Designing a nanobody against toxin CcdB

A tyrosine in a surface loop is the landmark of this site on CcdB, a toxin from Enterobacteriaceae that poisons DNA gyrase. Around it lie a short strand, an acidic loop and the toxin's N-terminus.

Target sequence: MTEQFDVYRNPIRETNKMWPYYIIVQNDCYNDLSRRVIMPMMNNKLVPLWQQAIAPKVNIDFETYQLFAPLLTNIDVRKIAPADYICNLRSARNDVIHAIDSLITNT

Starting nanobody: DVQLQASGGGSVQAGGSLRLSCVASQNIFSLGGNGWYRQVPGSQRERVALILRGRAYYAGSVEGRFTISRDNAKNSIYLQMNNLKPEDSAVYYCRAAVDDGYWGQGTQVTVSS

The predicted pose of the binder on its target:
Amino acid sequence: MTEQFDVYRNPIRETNKMWPYYIIVQNDCYNDLSRRVIMPMMNNKLVPLWQQAIAPKVNIDFETYQLFAPLLTNIDVRKIAPADYICNLRSARNDVIHAIDSLITNT
Amino acid sequence: DVQLQASGGGSVQAGGSLRLSCVASQNIFSLGGNGWYRQVPGSQRERVALILRGRAYYAGSVEGRFTISRDNAKNSIYLQMNNLKPEDSAVYYCRAAVDDGYWGQGTQVTVSS
Repeated sequence: MTEQFDVYRNPIRETNKMWPYYIIVQNDCYNDLSRRVIMPMMNNKLVPLWQQAIAPKVNIDFETYQLFAPLLTNIDVRKIAPADYICNLRSARNDVIHAIDSLITNT
Repeated sequence: DVQLQASGGGSVQAGGSLRLSCVASQNIFSLGGNGWYRQVPGSQRERVALILRGRAYYAGSVEGRFTISRDNAKNSIYLQMNNLKPEDSAVYYCRAAVDDGYWGQGTQVTVSS
């Protein structure tokens, strides 16, 4: 069972070099659905200053990553394995919401 | 700041048992998953046990021999290690996996044949 703001290792070989982790952004009230909306966590890369709102920096185990709202996607819950569980990054709540709002509504 | 203190390591003969303890300075183990990791010098740290939302998960190499548990009243997690083997010798670290993550300082386990 997953919770909002859980971080998992990305198991997909085609993308896991670009984004090694992802964070679940879907609210738990929708956990009966077969999919989870996720935000990729990119390796710390230079992002133009005018785009930093949609790519906030976060830390996991003293390494820096960037949440990347433009690559919001979803994953089948059956692909989310406990072996890949990293942490719950609830402190990123405001950054996640702001990134989505900035991308969608410019607010 | 949150501090995690690991203890319970030591030397034991193969086939023996040890119980590791990890005490947090605050009530933090209820907020996310919690785990025990081990590391031998020159190797990457390996997660051997995870307790997540009431369920326990284990690395294949320790399944059936190790048991992770949590006592929220004592702000503690434990690792019961039975039928120990020389390859279980390592420094064992506890982790509270909320936010950036919190790590204990480690406790040495040495298993002699």

Residues are numbered sequentially along each chain, with no antibody numbering scheme. Every structure here, and every gain, loss or tie in binding, was a computational estimate, and none was measured.

In the starting model, the binder's CDR1 and CDR2 met that tyrosine, target Y85. CDR3 paired its backbone with target N88 and reached target D61, while binder R53 formed salt bridges with target E3 and D6. Each step edited the current lead, initially this design, and was compared with it.

1. With A97→Y in CDR3, the binder was predicted to hold the target far less firmly. The alanine had rested against target C87 and made a backbone hydrogen bond with target N88. The variant had no reliable placement, so its contacts could not be read. A rigid ring may have been hard to fit so near the paired backbones. The edit was dropped.

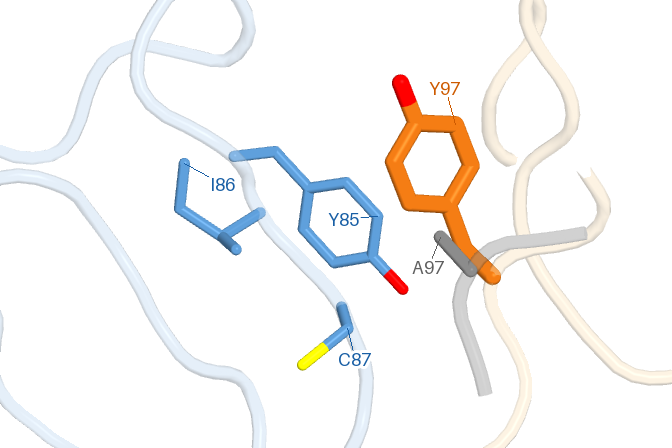
Binder A97→Y beside target Y85, I86 and C87, with the old side chain gray, the new one orange and target residues blue. Only one of the repeated predictions is pictured each time, with dashes for its possible hydrogen bonds; the description keeps to bonds found in a majority of the models.

2. For L52→M in CDR2, predicted binding deteriorated sharply. The leucine had packed against target Y85, and the methionine kept that contact while also reaching target P82. The contacts did not explain the loss, although leucine's particular shape may have suited the ring better. The starting design remained the current lead.

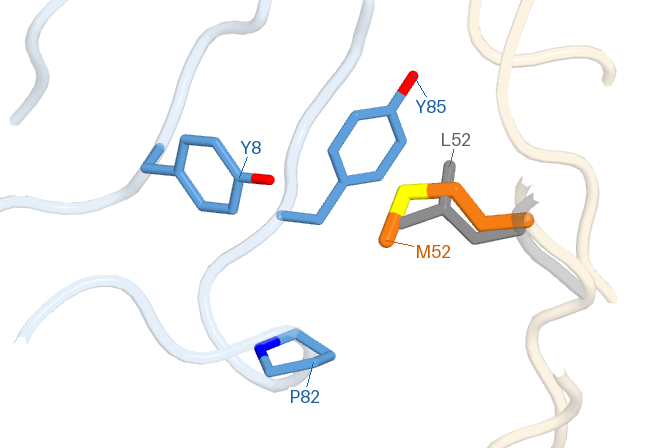
Binder L52→M with target Y8, P82 and Y85.

3. A97→E seemed to enhance predicted affinity. Glutamate kept alanine's contacts with target C87 and N88, and added packing and a backbone hydrogen bond with target Y85. Its flexible stem plausibly covered surface that a methyl group could not reach. Binder L31 also settled against target R90, although binder R95, D100 and W103 lost hydrogen bonds and D100 now lay near the like charge of target D61. This variant became the current lead.

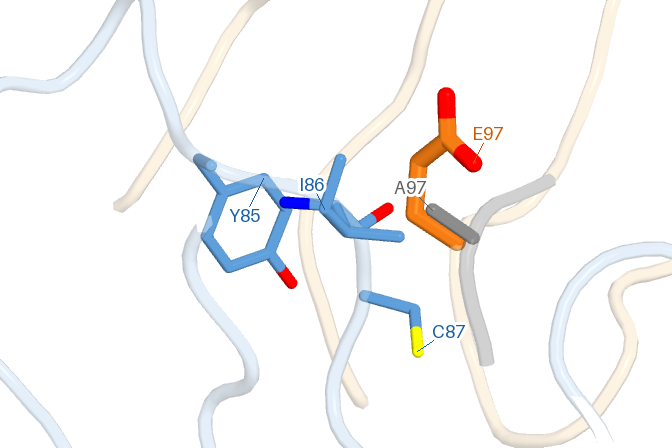
Binder A97→E with target Y85, I86 and C87.

4. With L52→V, V98→R and D100→Y together, the modelled hold on the target was much weaker, and no dependable pose emerged. In the current lead, L52 lay on target Y85, V98 lay on target R90, and D100 hydrogen-bonded to the backbone of target D61 and F62. An arginine facing R90 could have been repelled, but the three effects could not be separated. All were discarded.

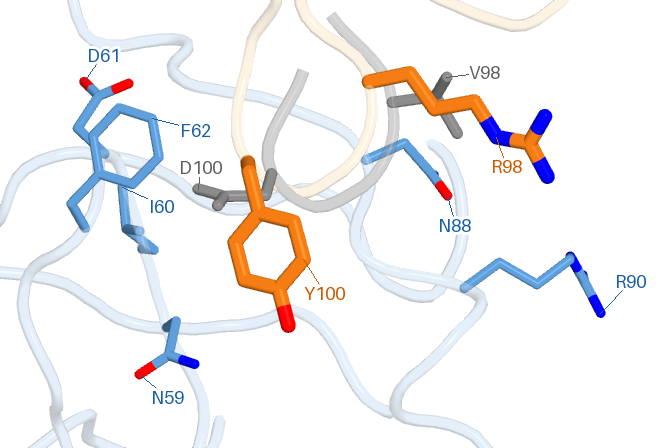
Binder D100→Y and V98→R with target N59, I60, D61, F62, N88 and R90.

5. For E97→V, computed binding fell steeply. The glutamate had lain along target Y85 and C87, whereas the valine variant could not be placed with confidence. Lost reach alone was an unlikely cause, since the still shorter alanine had been tolerated. Valine branches right next to the backbone and may have crowded the pairing with target N88. E97 stayed.

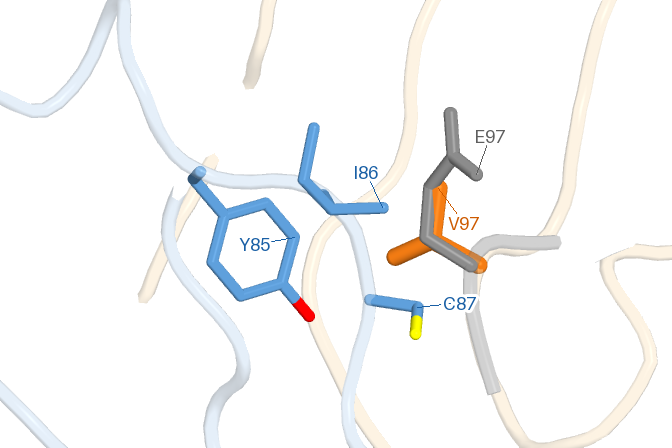
Binder E97→V with target Y85, I86 and C87.

6. V98→Y appeared to diminish affinity in the model. Tyrosine kept valine's packing on target R90 and extended to target N88, but binder L31 lost both its packing and its backbone hydrogen bond with R90, and binder D99 lost its bond to that residue's backbone. The larger ring apparently disturbed its neighbours' grip on the arginine, despite small gains elsewhere. It was not kept.

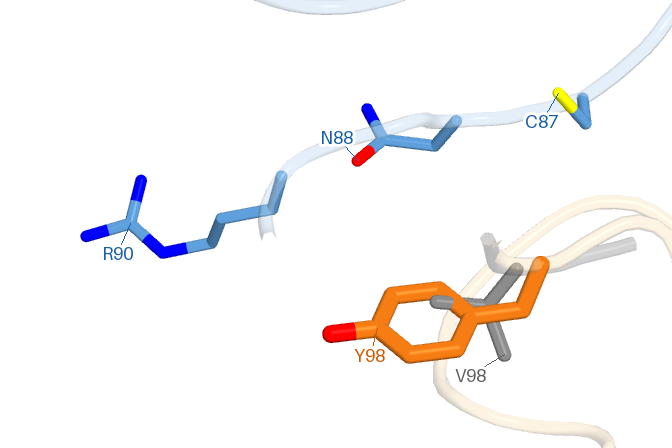
Binder V98→Y with target C87, N88 and R90.

7. With L31→V, R53→S and D100→N, the binder was expected to hold the target less firmly. V31 still touched target R90 but lacked leucine's backbone hydrogen bond. S53 contacted target M1 but gave up arginine's packing on T2 and E3 and its salt bridges with E3 and D6. N100 kept the bonds to the target's D61 and F62 backbone and added packing on F62. This step alone could not apportion the loss, and the set was rejected.

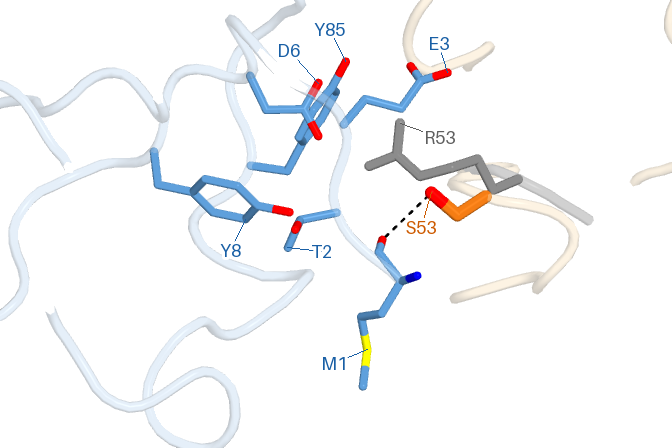
Binder R53→S with target M1, T2, E3, D6, Y8 and Y85.

8. For D99→E in CDR3, predicted binding declined. Glutamate preserved the hydrogen bonds to the backbone of target N88 and to target S91, but lost aspartate's packing on S91 and its bonds to the R90 and S91 backbone. Binder L31, E97 and V98 lost packing too. The charge was unchanged, so the extra methylene probably carried the carboxylate past its partners. D99 was retained.

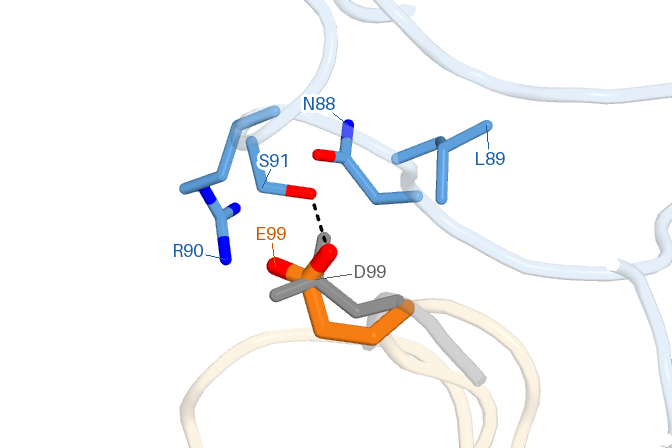
Binder D99→E with target N88, L89, R90 and S91.

9. G33→D, R95→D and E97→F together seemed to cut computed affinity severely, leaving no trustworthy pose. Binder G33 had made a backbone hydrogen bond with target Y85, R95 a salt bridge with target D61, and E97 contacts with Y85, C87 and N88. Reversing the charge opposite D61 was a plausible liability, as were a side chain at 33 and a ring at 97. The current lead stood.

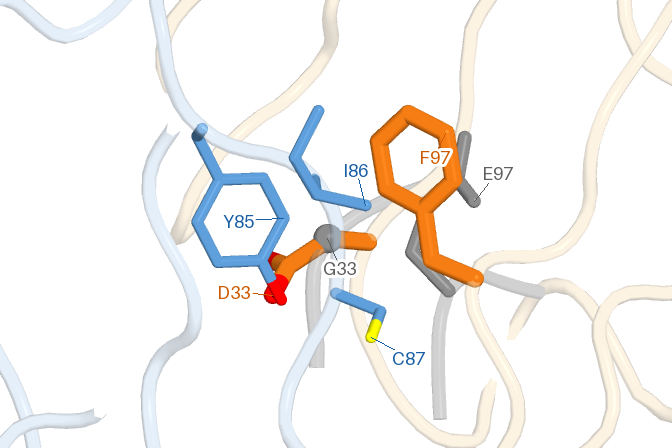
Binder E97→F and G33→D with target Y85, I86 and C87.

10. With G33→F, Y57→F and D100→H, the predicted grip on the target loosened greatly. G33 had bonded to target Y85, Y57 had packed on target P82, and D100 had bonded to the backbone of target D61 and F62. The variant's position was too uncertain to give new contacts. Replacing glycine with a ring was the most drastic change, but it was not isolated. None of these edits went forward.

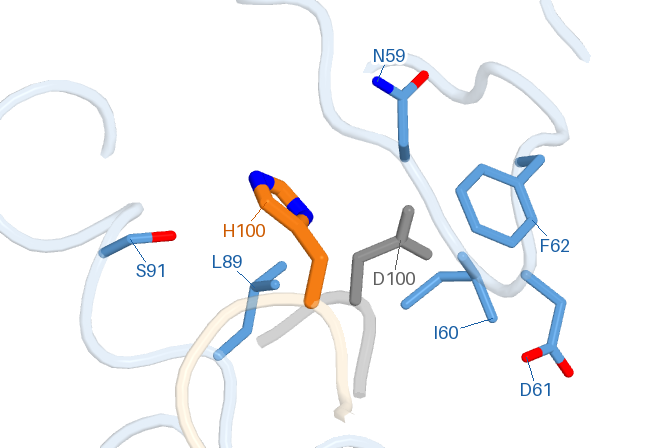
Binder D100→H, with the variant laid onto the earlier design's pose, beside target N59, I60, D61, F62, L89 and S91.

11. For V98→P, modelled binding deteriorated. Proline packed on target R90 as valine had, and binder E97 found new hydrogen bonds to target Y85 and N88. However, the backbone bonds from binder G33 and E97 to Y85 disappeared, as did L31's packing on R90. Proline restricts the backbone and may have shifted CDR3 and the adjoining CDR1. V98 stayed.

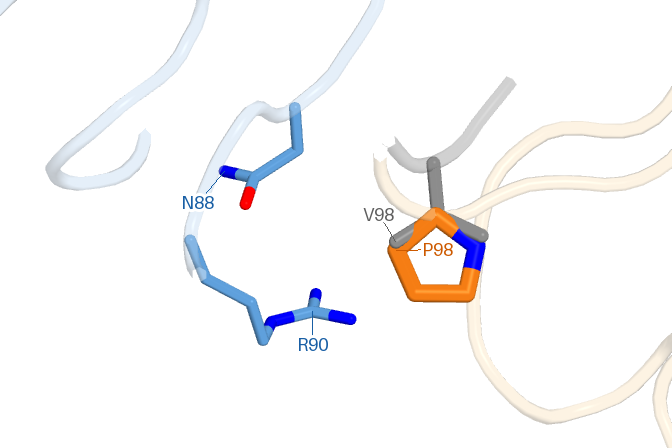
Binder V98→P with target N88 and R90.

12. L31→S, R53→K and D100→Y appeared to reduce predicted affinity drastically, and the complex could not be modelled with confidence. L31 had held target R90, R53 had spanned the target's N-terminal residues and D6, and D100 had bonded to the loop at target D61. Serine offers little packing surface, and lysine keeps arginine's charge without its broad hydrogen-bonding group, but no single cause could be identified. The set was dropped.

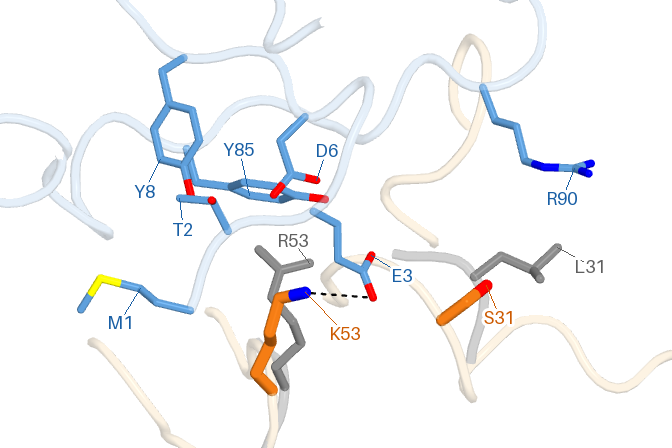
Binder R53→K and L31→S with target M1, T2, E3, D6, Y8, Y85 and R90.

13. With G32→M, R53→T and R95→W, the binder's computed hold was far weaker, again without a credible pose. G32 had only grazed target Y85 and N88, but R53 had paired with target E3 and D6, and R95 with target D61. Removing both arginines from an acidic surface while adding bulk may have been too much at once. The current lead was unchanged.

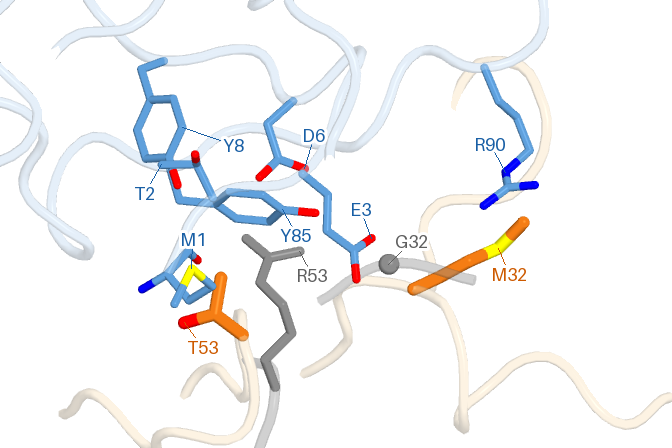
Binder R53→T and G32→M, with the variant laid onto the earlier design's pose, beside target M1, T2, E3, D6, Y8, Y85 and R90.

14. For D100→N alone, predicted binding improved. Asparagine kept the hydrogen bonds to the backbone of target D61 and F62, packed on both, and restored the backbone pairing with D61. Binder W103 regained its bond to D61, while E97 lost its backbone bond to target Y85. The neutral amide probably relieved repulsion from D61 while preserving aspartate's shape. This became the current lead, and it suggested that the loss in step 7 came from L31→V, R53→S or both.

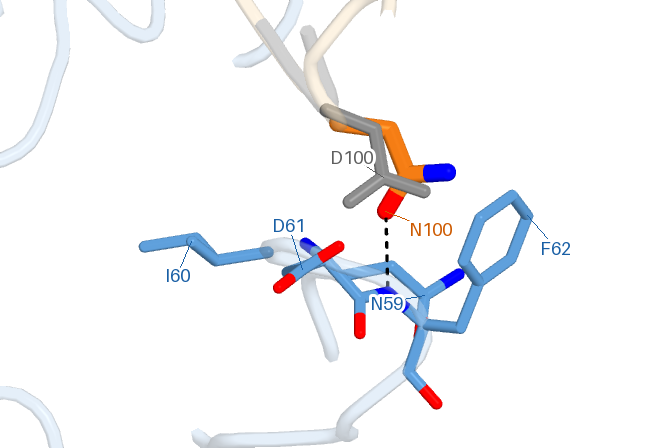
Binder D100→N with target N59, I60, D61 and F62.

15. L50→W, R53→H and E97→M together seemed to raise modelled affinity. Leucine 50 had packed on target Y85, whereas tryptophan packed on target P82 and A83 and hydrogen-bonded to the P82 backbone, a bond that binder R47 lost. H53 gave up the salt bridges but lay against target M1, T2 and E3 and hydrogen-bonded to the M1 backbone and to D6. M97 matched glutamate's contacts with target Y85, C87 and N88, suggesting that a flexible stem mattered more there than charge. No edit could be credited individually, and all three entered the current lead.

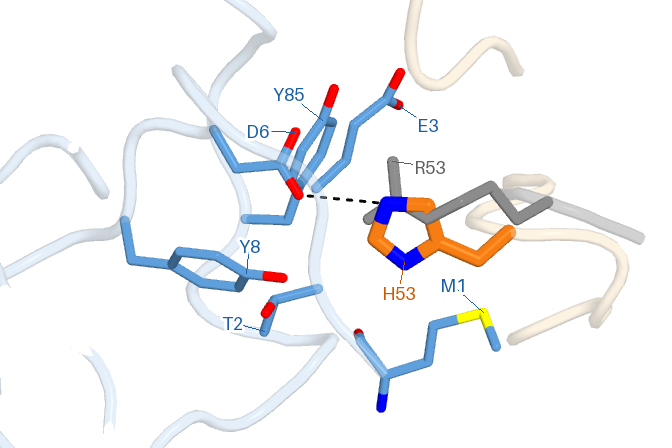
Binder R53→H with target M1, T2, E3, D6, Y8 and Y85.

16. With G33→T in CDR1, the binder was predicted to hold the target much less firmly. Threonine packed on target Y85 and hydrogen-bonded to it, but glycine's backbone bond was gone. Binder L31 also let go of target R90, and W50 lost its bond to target P82. Making room for a side chain probably displaced the loop, consistent with the losses in steps 9 and 10. G33 was kept.

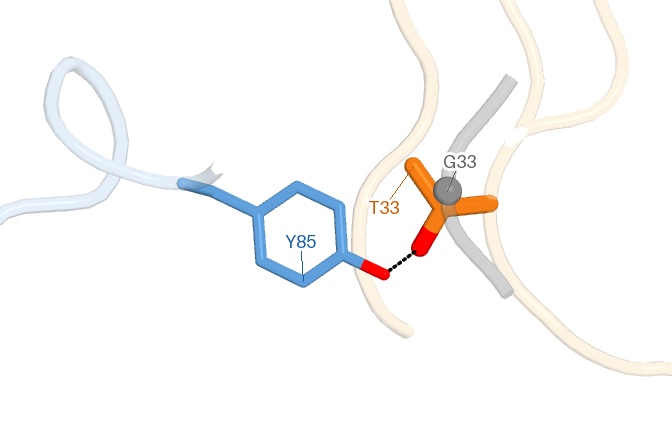
Binder G33→T with target Y85.

17. For L52→W, computed binding deteriorated heavily. Tryptophan retained leucine's packing on target P82 and Y85, reached target M1 and Y8, and hydrogen-bonded to Y8. As with methionine, a longer list of contacts accompanied a poorer prediction, and the contacts gave no explanation. Leucine remained in the current lead.

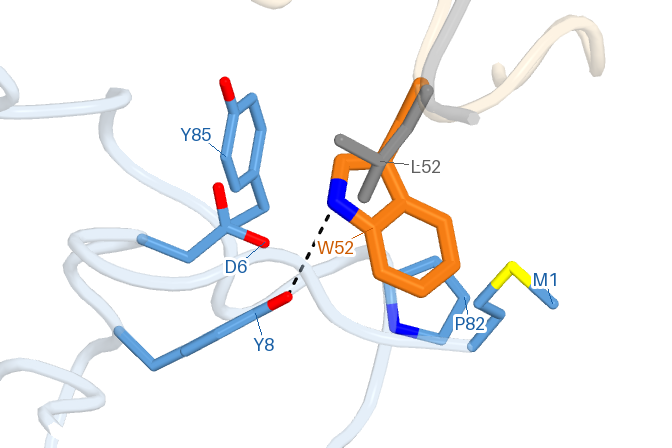
Binder L52→W with target M1, D6, Y8, P82 and Y85.

18. L31→Y appeared to lower predicted affinity. Tyrosine still packed on target R90 but lost the backbone hydrogen bond, as valine had in step 7. Binder H53 also lost its bond to target M1, while M97 gained one to target Y85. Leucine may have been the shape that allowed side chain and backbone to engage R90 together. The edit was rejected.

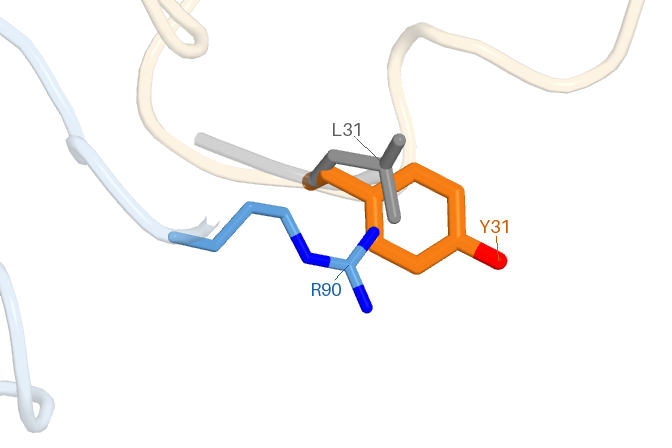
Binder L31→Y with target R90.

19. With G32→A, the binder was predicted to hold the target about as firmly as before. Glycine had skimmed target Y85 and N88, and alanine also brushed target R90. Binder L31 lost its packing on R90 and N100 its contacts with target F62, at no evident net cost. This peripheral position seemed able to accept a methyl group, but with nothing gained, G32 stayed.

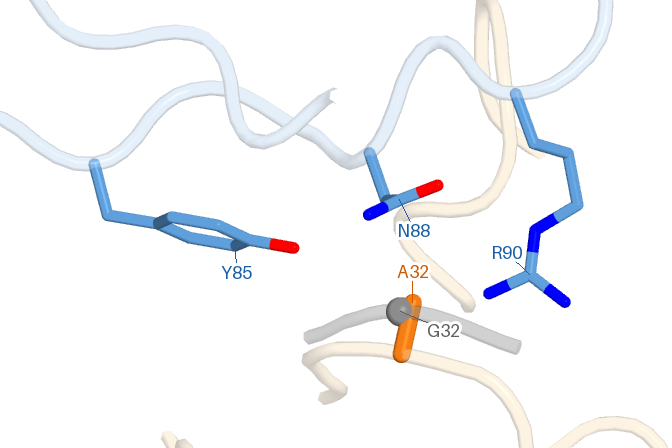
Binder G32→A with target Y85, N88 and R90.

The best design overall was the lead from step 15, carrying L50→W, R53→H, A97→M and D100→N. Its predicted binding was far better than that of the starting design, and its interface was modelled with confidence.

Final nanobody: DVQLQASGGGSVQAGGSLRLSCVASQNIFSLGGNGWYRQVPGSQRERVAWILHGRAYYAGSVEGRFTISRDNAKNSIYLQMNNLKPEDSAVYYCRAMVDNGYWGQGTQVTVSS

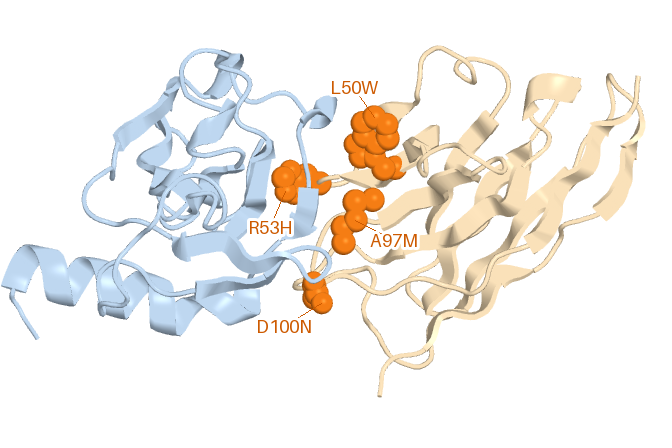
The whole final complex, with the target pale blue, the binder pale orange and side chains that differ from the start shown as orange spheres.

The predictions favored a binder that fitted closely around target Y85, with glycine at binder position 33, leucine at 52 and a slender, flexible side chain such as glutamate or methionine at 97, whose backbone paired with target N88. Around target R90 and S91, they favored L31, a compact V98 and the short carboxylate of D99. At target D61, they favored neutral N100, with R95 retained as the counter-charge. W50 against target P82 and A83, and H53 along the N-terminus, were supported only as part of a group.

The predictions disfavored side chains at 33, rings or branching next to the backbone at 97, tyrosine or proline at 98, a longer acid at 99 and a negative charge at 100. They also disfavored every replacement tried for L31 and L52, even those that touched more of the target.